# Substitutions in a nanobody against a DUF3850 domain-containing protein

The target is a bacterial DUF3850 domain-containing protein: MSFGITKTIPADEGMERVDGLYDGSVQEFEFHMAGQPSKLQVGDYVYTIFQHHIRGRLKIKEFKGGATNPKSGKPRTLVYVEAPGDKLAEPIPRKGHQGTRYYDGADWPA

The starting nanobody, numbered sequentially along its chain, is: QVQLVESGGGLVQPGGSLRLSCAASGFQFDFYSMNWYRQVPGQGLEWVTSISTRGSTNYADSVKGRFTVSRDNPKSTVSLQMNSLKPEDTGVYYCMARFPFDDEGAHWGQGTQVTVSS

All structures and binding effects here are predicted by computation rather than measured.

## Trial 1: R54D

Consider R54D in the binder's CDR2. Does it raise, lower, or preserve binding? It lowers predicted binding sharply. R54 forms salt bridges with target E28 and E62 and rests against Y80. Aspartate probably meets repulsion from those glutamates, and no reliable bound structure emerges.

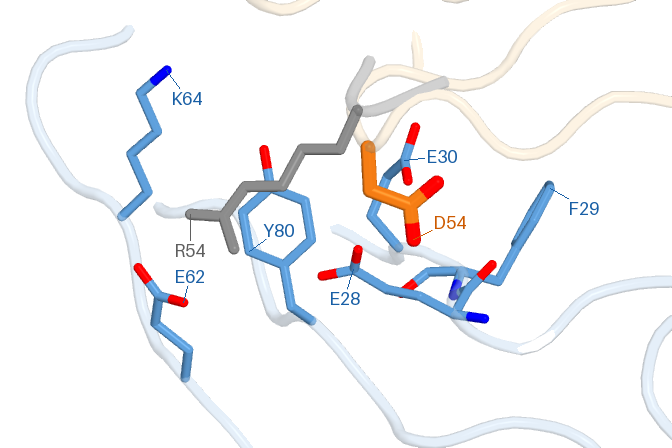
R54D laid onto the earlier pose, with the old side chain gray, the new one orange, and target residues, including E28, E62 and Y80, blue. Throughout, dashed lines are the polar contacts of just the one model drawn; the text goes by what most predictions agree on, which may be fewer bonds.

## Trial 2: R54L

How would R54L change the interaction? It would greatly weaken the predicted interaction, leaving the binder's placement uncertain. Leucine adds no negative charge but cannot form salt bridges, which suggests that avoiding repulsion is not enough.

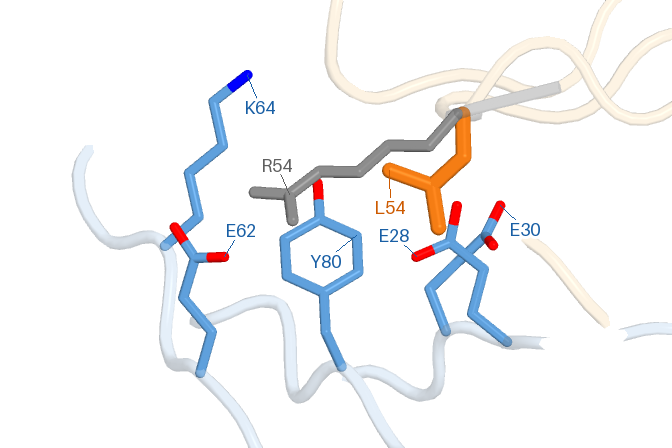
R54L beside target E28, E62 and Y80.

## Trial 3: R54F

Is R54F beneficial, detrimental, or neutral? Strongly detrimental, by prediction. A ring could in principle stack on target Y80, yet no convincing complex forms. Aromatic surface seems a poor replacement for arginine's charge.

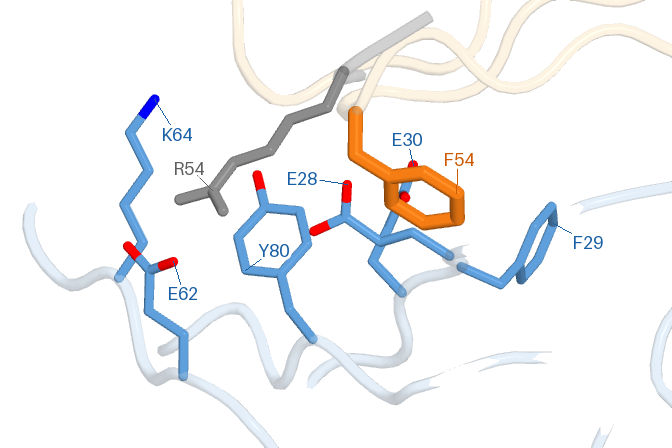
R54F overlaid on the earlier pose, near target E28, E62 and Y80.

## Trial 4: R54G

Does R54G raise, lower, or preserve binding? Computed binding falls steeply, and the docking is uncertain. Glycine has no side chain to clash, so the likely cost is losing arginine's contacts, perhaps along with a looser loop.

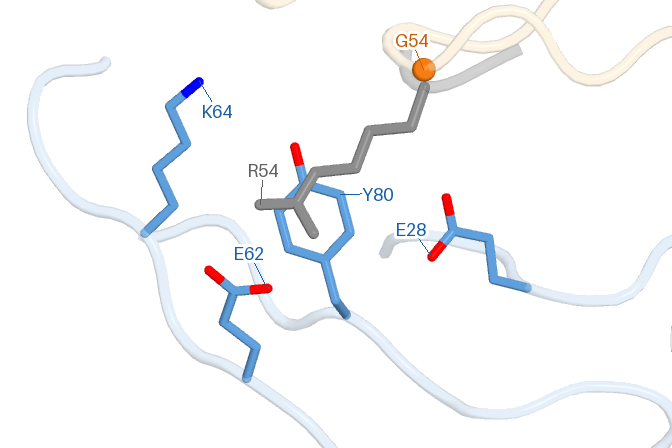
R54G with target E28, E62, K64 and Y80.

## Trial 5: R54Y+P100Q

What would R54Y+P100Q do to the interaction? It is expected to weaken it greatly. Binder P100, in CDR3, lies against target E30 and L78 and makes a backbone hydrogen bond to H32. With two contacting loops altered and no dependable structure, the damage cannot be apportioned.

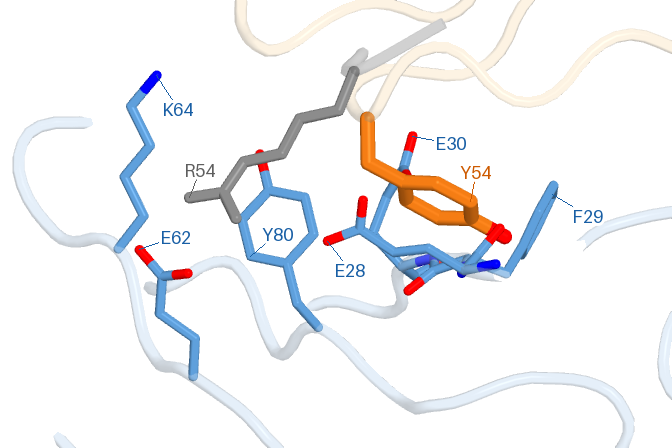
R54Y superimposed on the earlier pose, among target E28, E62 and Y80.

## Trial 6: R54D+P100K

Choose one label for R54D+P100K: beneficial, detrimental, or neutral? Highly detrimental in the prediction, with no trustworthy placement. A flexible, charged lysine in place of the compact proline fails to rescue R54D, and its own effect stays hidden.

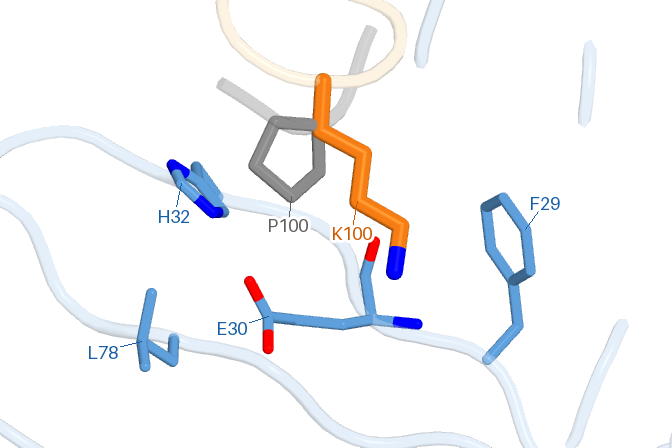
P100K near target F29, E30, H32 and L78.

## Trial 7: F31Q+R54N

Consider F31Q+R54N. Does binding rise, fall, or hold? It is predicted to fall. Binder F31, in CDR1, covers target K64, G65, G66, A67 and L78. Glutamine keeps only A67 and adds a backbone hydrogen bond to target H32 as the binder shifts.

Binder N54 touches and hydrogen-bonds to target E28, but both salt bridges are gone. That polar contact may help explain why this loss is milder than the preceding ones, though neither substitution is isolated.

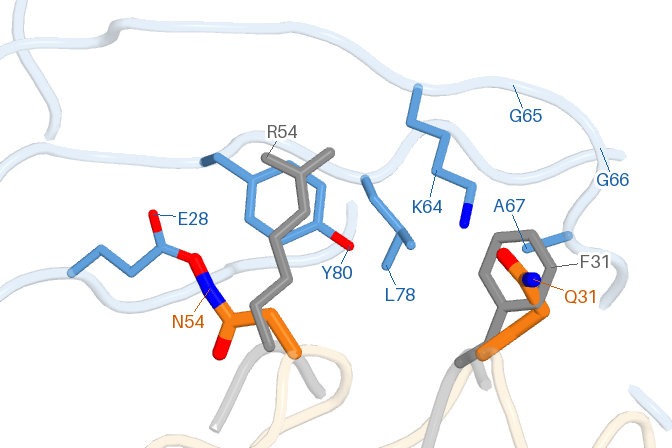
F31Q+R54N with target E28, K64, A67, L78 and Y80.

## Trial 8: S33Y+R54E

How would S33Y+R54E change the interaction? The modelled interaction becomes far weaker, with no clear binding arrangement. Binder S33 only grazes target E30. Tyrosine might crowd that spot, while glutamate at binder position 54 would face the target's acids. Either could contribute.

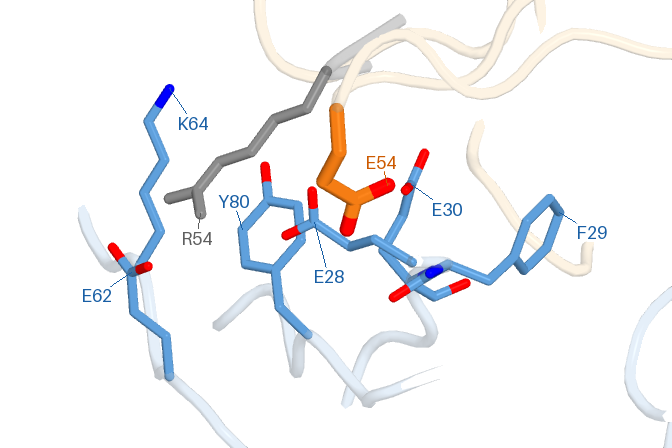
R54E laid onto the earlier pose, beside target E28, E30 and E62.

## Trial 9: D103S

Is D103S beneficial, detrimental, or neutral? Strongly beneficial for predicted binding, and this variant replaces the starting design as the current lead. Binder D103, in CDR3, merely brushes target Q98, whereas serine settles against target P10.

Elsewhere, binder F99 trades target L78 for N69, and binder D102 loses its salt bridge to target R76. These contacts hardly explain so large a gain. Shedding a negative charge near an acid-rich surface may help.

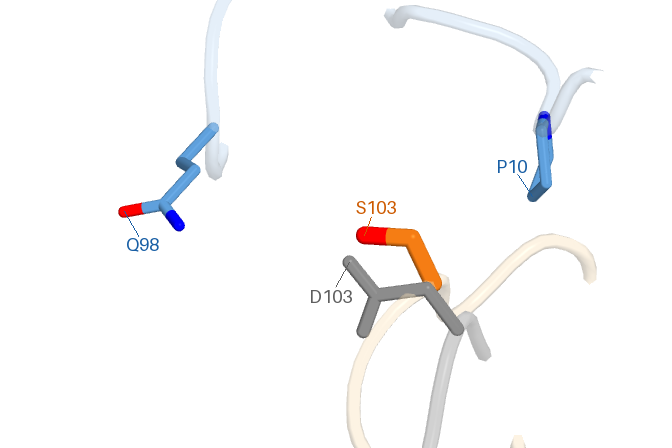
D103S with target P10 and Q98.

## Trial 10: R98Y

Does R98Y raise, lower, or preserve the current lead's binding? It lowers predicted binding greatly. Binder R98, in CDR3, touches target P10 and forms salt bridges with D12 and E13. Tyrosine offers only a hydrogen bond to E13, so this second acidic pair also appears to favor a positive partner.

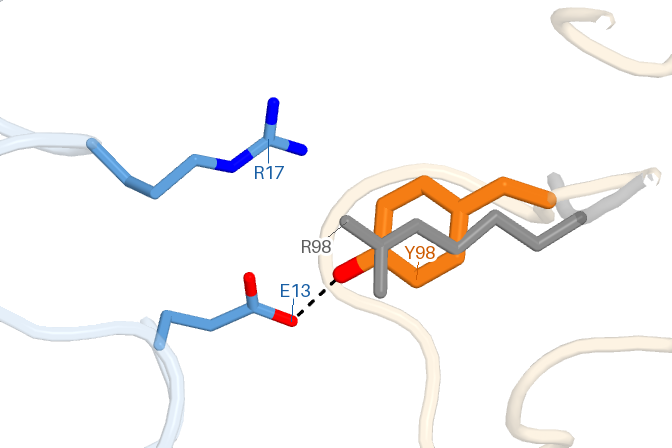
R98Y near target E13 and R17, with the old binder laid onto the new pose.

## Trial 11: S52T+N58Y

How would S52T+N58Y change the interaction? By prediction, it likely wouldn't change much. In CDR2, binder residue 52 switches from target F29 to E30, while residue 58 leaves target R17 for V26 and F29. The exchange looks roughly even, and the pair is not kept.

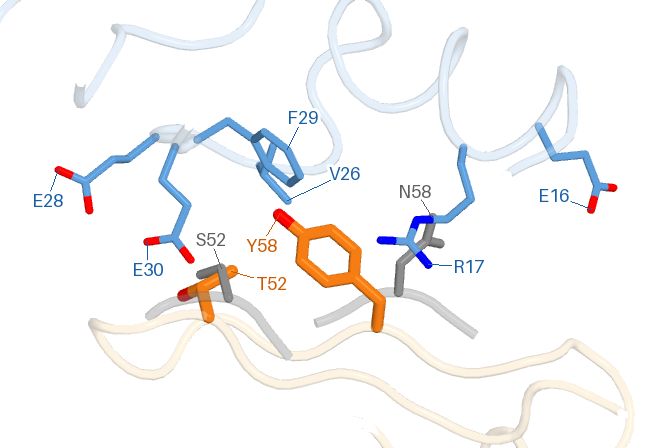
S52T+N58Y among target R17, V26, F29 and E30.

## Trial 12: N58S

Which label fits N58S: beneficial, detrimental, or neutral? About neutral, as computed. Asparagine leans on target R17, and the smaller serine hydrogen-bonds to it instead. One modest contact seems to replace another, and the current lead stands.

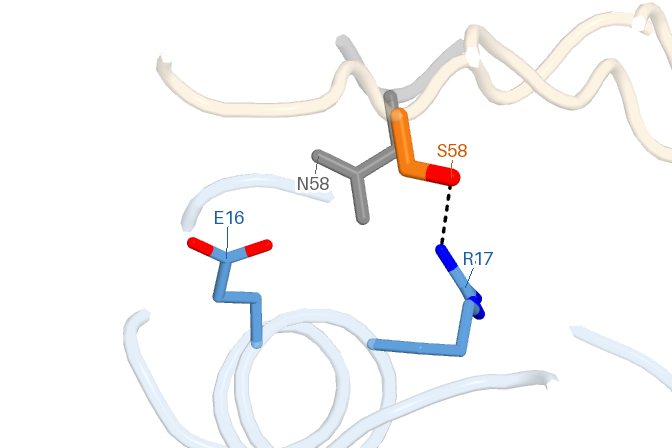
N58S beside target E16 and R17.

## Trial 13: S52T

Consider S52T alone. Does it raise, lower, or preserve binding? It lowers modelled binding. Threonine keeps serine's contact with target F29 and adds E30. However, amid other gains and losses, binder D30 loses its salt bridge to target K64 and binder S103 leaves target P10.

The extra methyl group may disturb the wider fit, a cost that N58Y apparently offsets in trial 11.

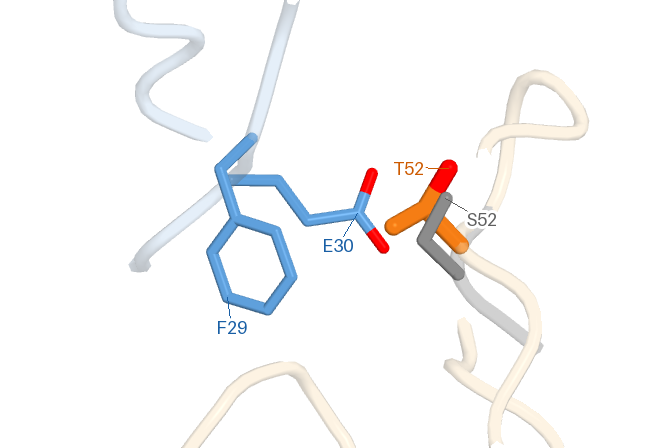
S52T next to target F29 and E30.

## Trial 14: S52K+R54K

What would S52K+R54K do to the interaction? It is predicted to weaken it severely. Yet binder K54 keeps arginine's salt bridges to target E28 and E62, and binder K52 touches target E30 as well as F29.

The contacts do not explain the drop. Lysine may be hard to accommodate at 52 or a poor mimic of arginine's flat, charged tip at 54.

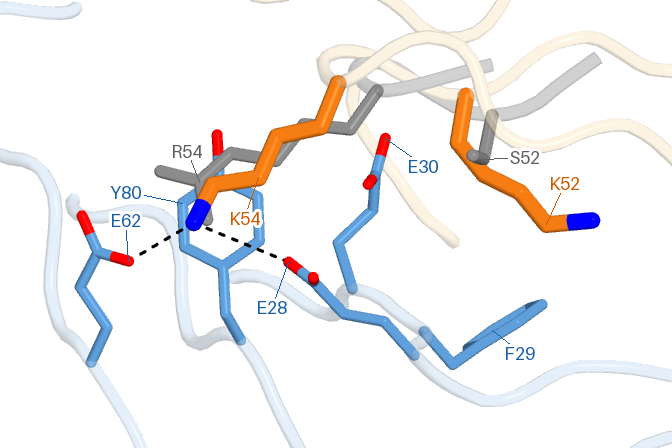
S52K+R54K with target E28, F29, E30, E62 and Y80.

## Trial 15: R54E

Is R54E alone beneficial, detrimental, or neutral? Very detrimental to computed binding, and no reliable complex results. Like aspartate, glutamate would confront target E28 and E62 with their own charge, and it needs no accompanying S33Y to do harm.

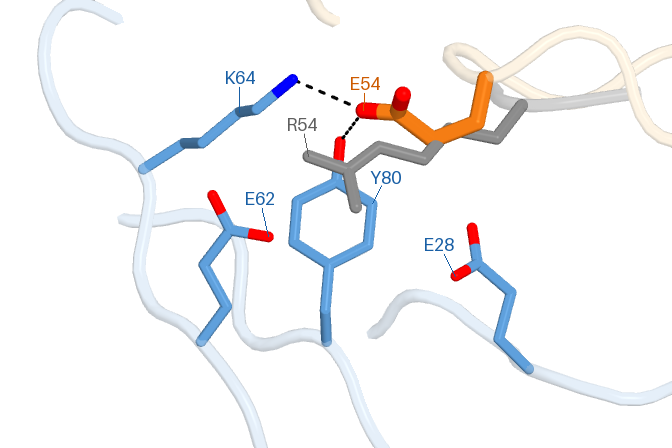
R54E near target E28, E62, K64 and Y80.

## Trial 16: T53N+P100Y

Does T53N+P100Y raise, lower, or preserve binding? It is expected to lower it. Binder T53 hydrogen-bonds to target E30 and Y80 and nestles against E30 and L78. Asparagine retains only the Y80 bond.

Tyrosine at binder position 100 meets target N69 and R76, giving up proline's contacts with target E30, F31, H32 and L78. Both substitutions withdraw from the same target strand, a plausible cause of the loss.

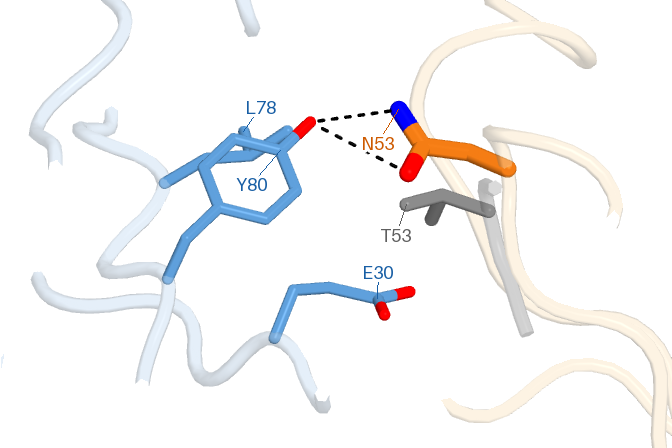
T53N beside target E30, L78 and Y80.

## Trial 17: S52T+F101M

How would S52T+F101M change the interaction? It would strengthen the predicted interaction, and both substitutions join the current lead. Methionine in CDR3 keeps phenylalanine's contacts with target I9, P10, E13, F29 and F31, dropping only R17. Binder residue 52 moves from target F29 to E30. Binder Y32 and Y37 gain hydrogen bonds to target R76 and D12, respectively, although binder D30 loses its salt bridge.

Since S52T alone is unfavorable, F101M appears to supply the gain when threonine is present, perhaps because its flexible chain lets the binder seat differently. F101M alone is untested.

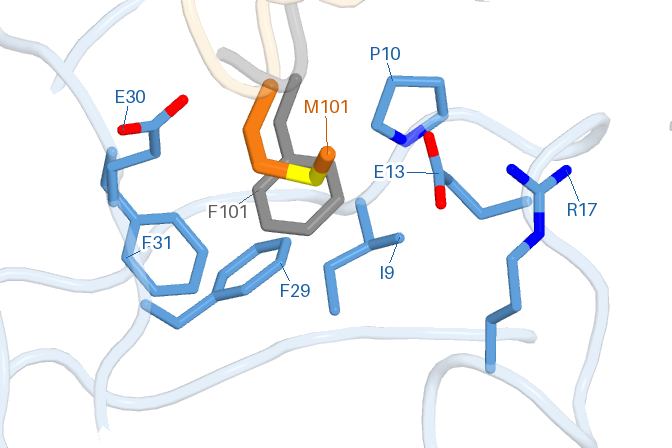
F101M among target I9, P10, E13, R17, F29 and F31.

## The design with S52T+F101M+D103S

The best design overall, predicted to bind far better than the start, is: QVQLVESGGGLVQPGGSLRLSCAASGFQFDFYSMNWYRQVPGQGLEWVTSITTRGSTNYADSVKGRFTVSRDNPKSTVSLQMNSLKPEDTGVYYCMARFPMDSEGAHWGQGTQVTVSS

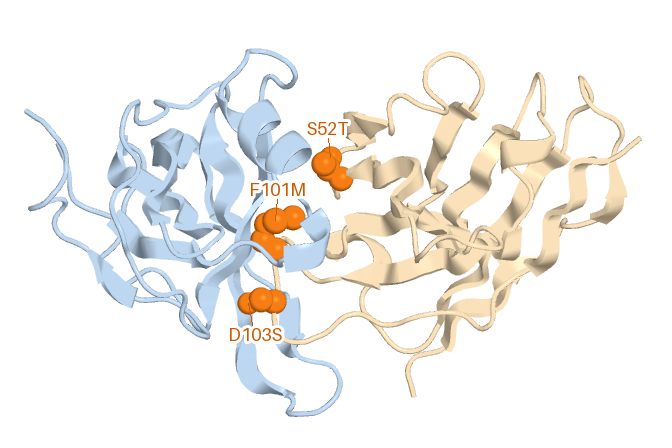
The final complex, with the target pale blue, the binder pale orange, and side chains that differ from the start as orange spheres.

## What does this target want from a binder?

The predictions favor an arginine opposite each of two acidic pairs: binder R54 at target E28 and E62, and binder R98 at target D12 and E13. They also favor compact binder residues, T53 and P100, that hydrogen-bond to the target strand carrying E30 and H32.

Hydrophobic side chains supply much of the remaining modelled interface. Binder F31 and F99 cover target A67 and L78, and binder M101, favored in company with T52, fits against target I9, P10, F29 and F31. At binder position 103, small, neutral serine is strongly preferred to aspartate, while position 58 appears tolerant.

The predictions argue against acidic or uncharged replacements for binder R54, tyrosine at 98, and paired lysines at 52 and 54. They also discourage S52T on its own, since its outcome depends on the substitutions that accompany it.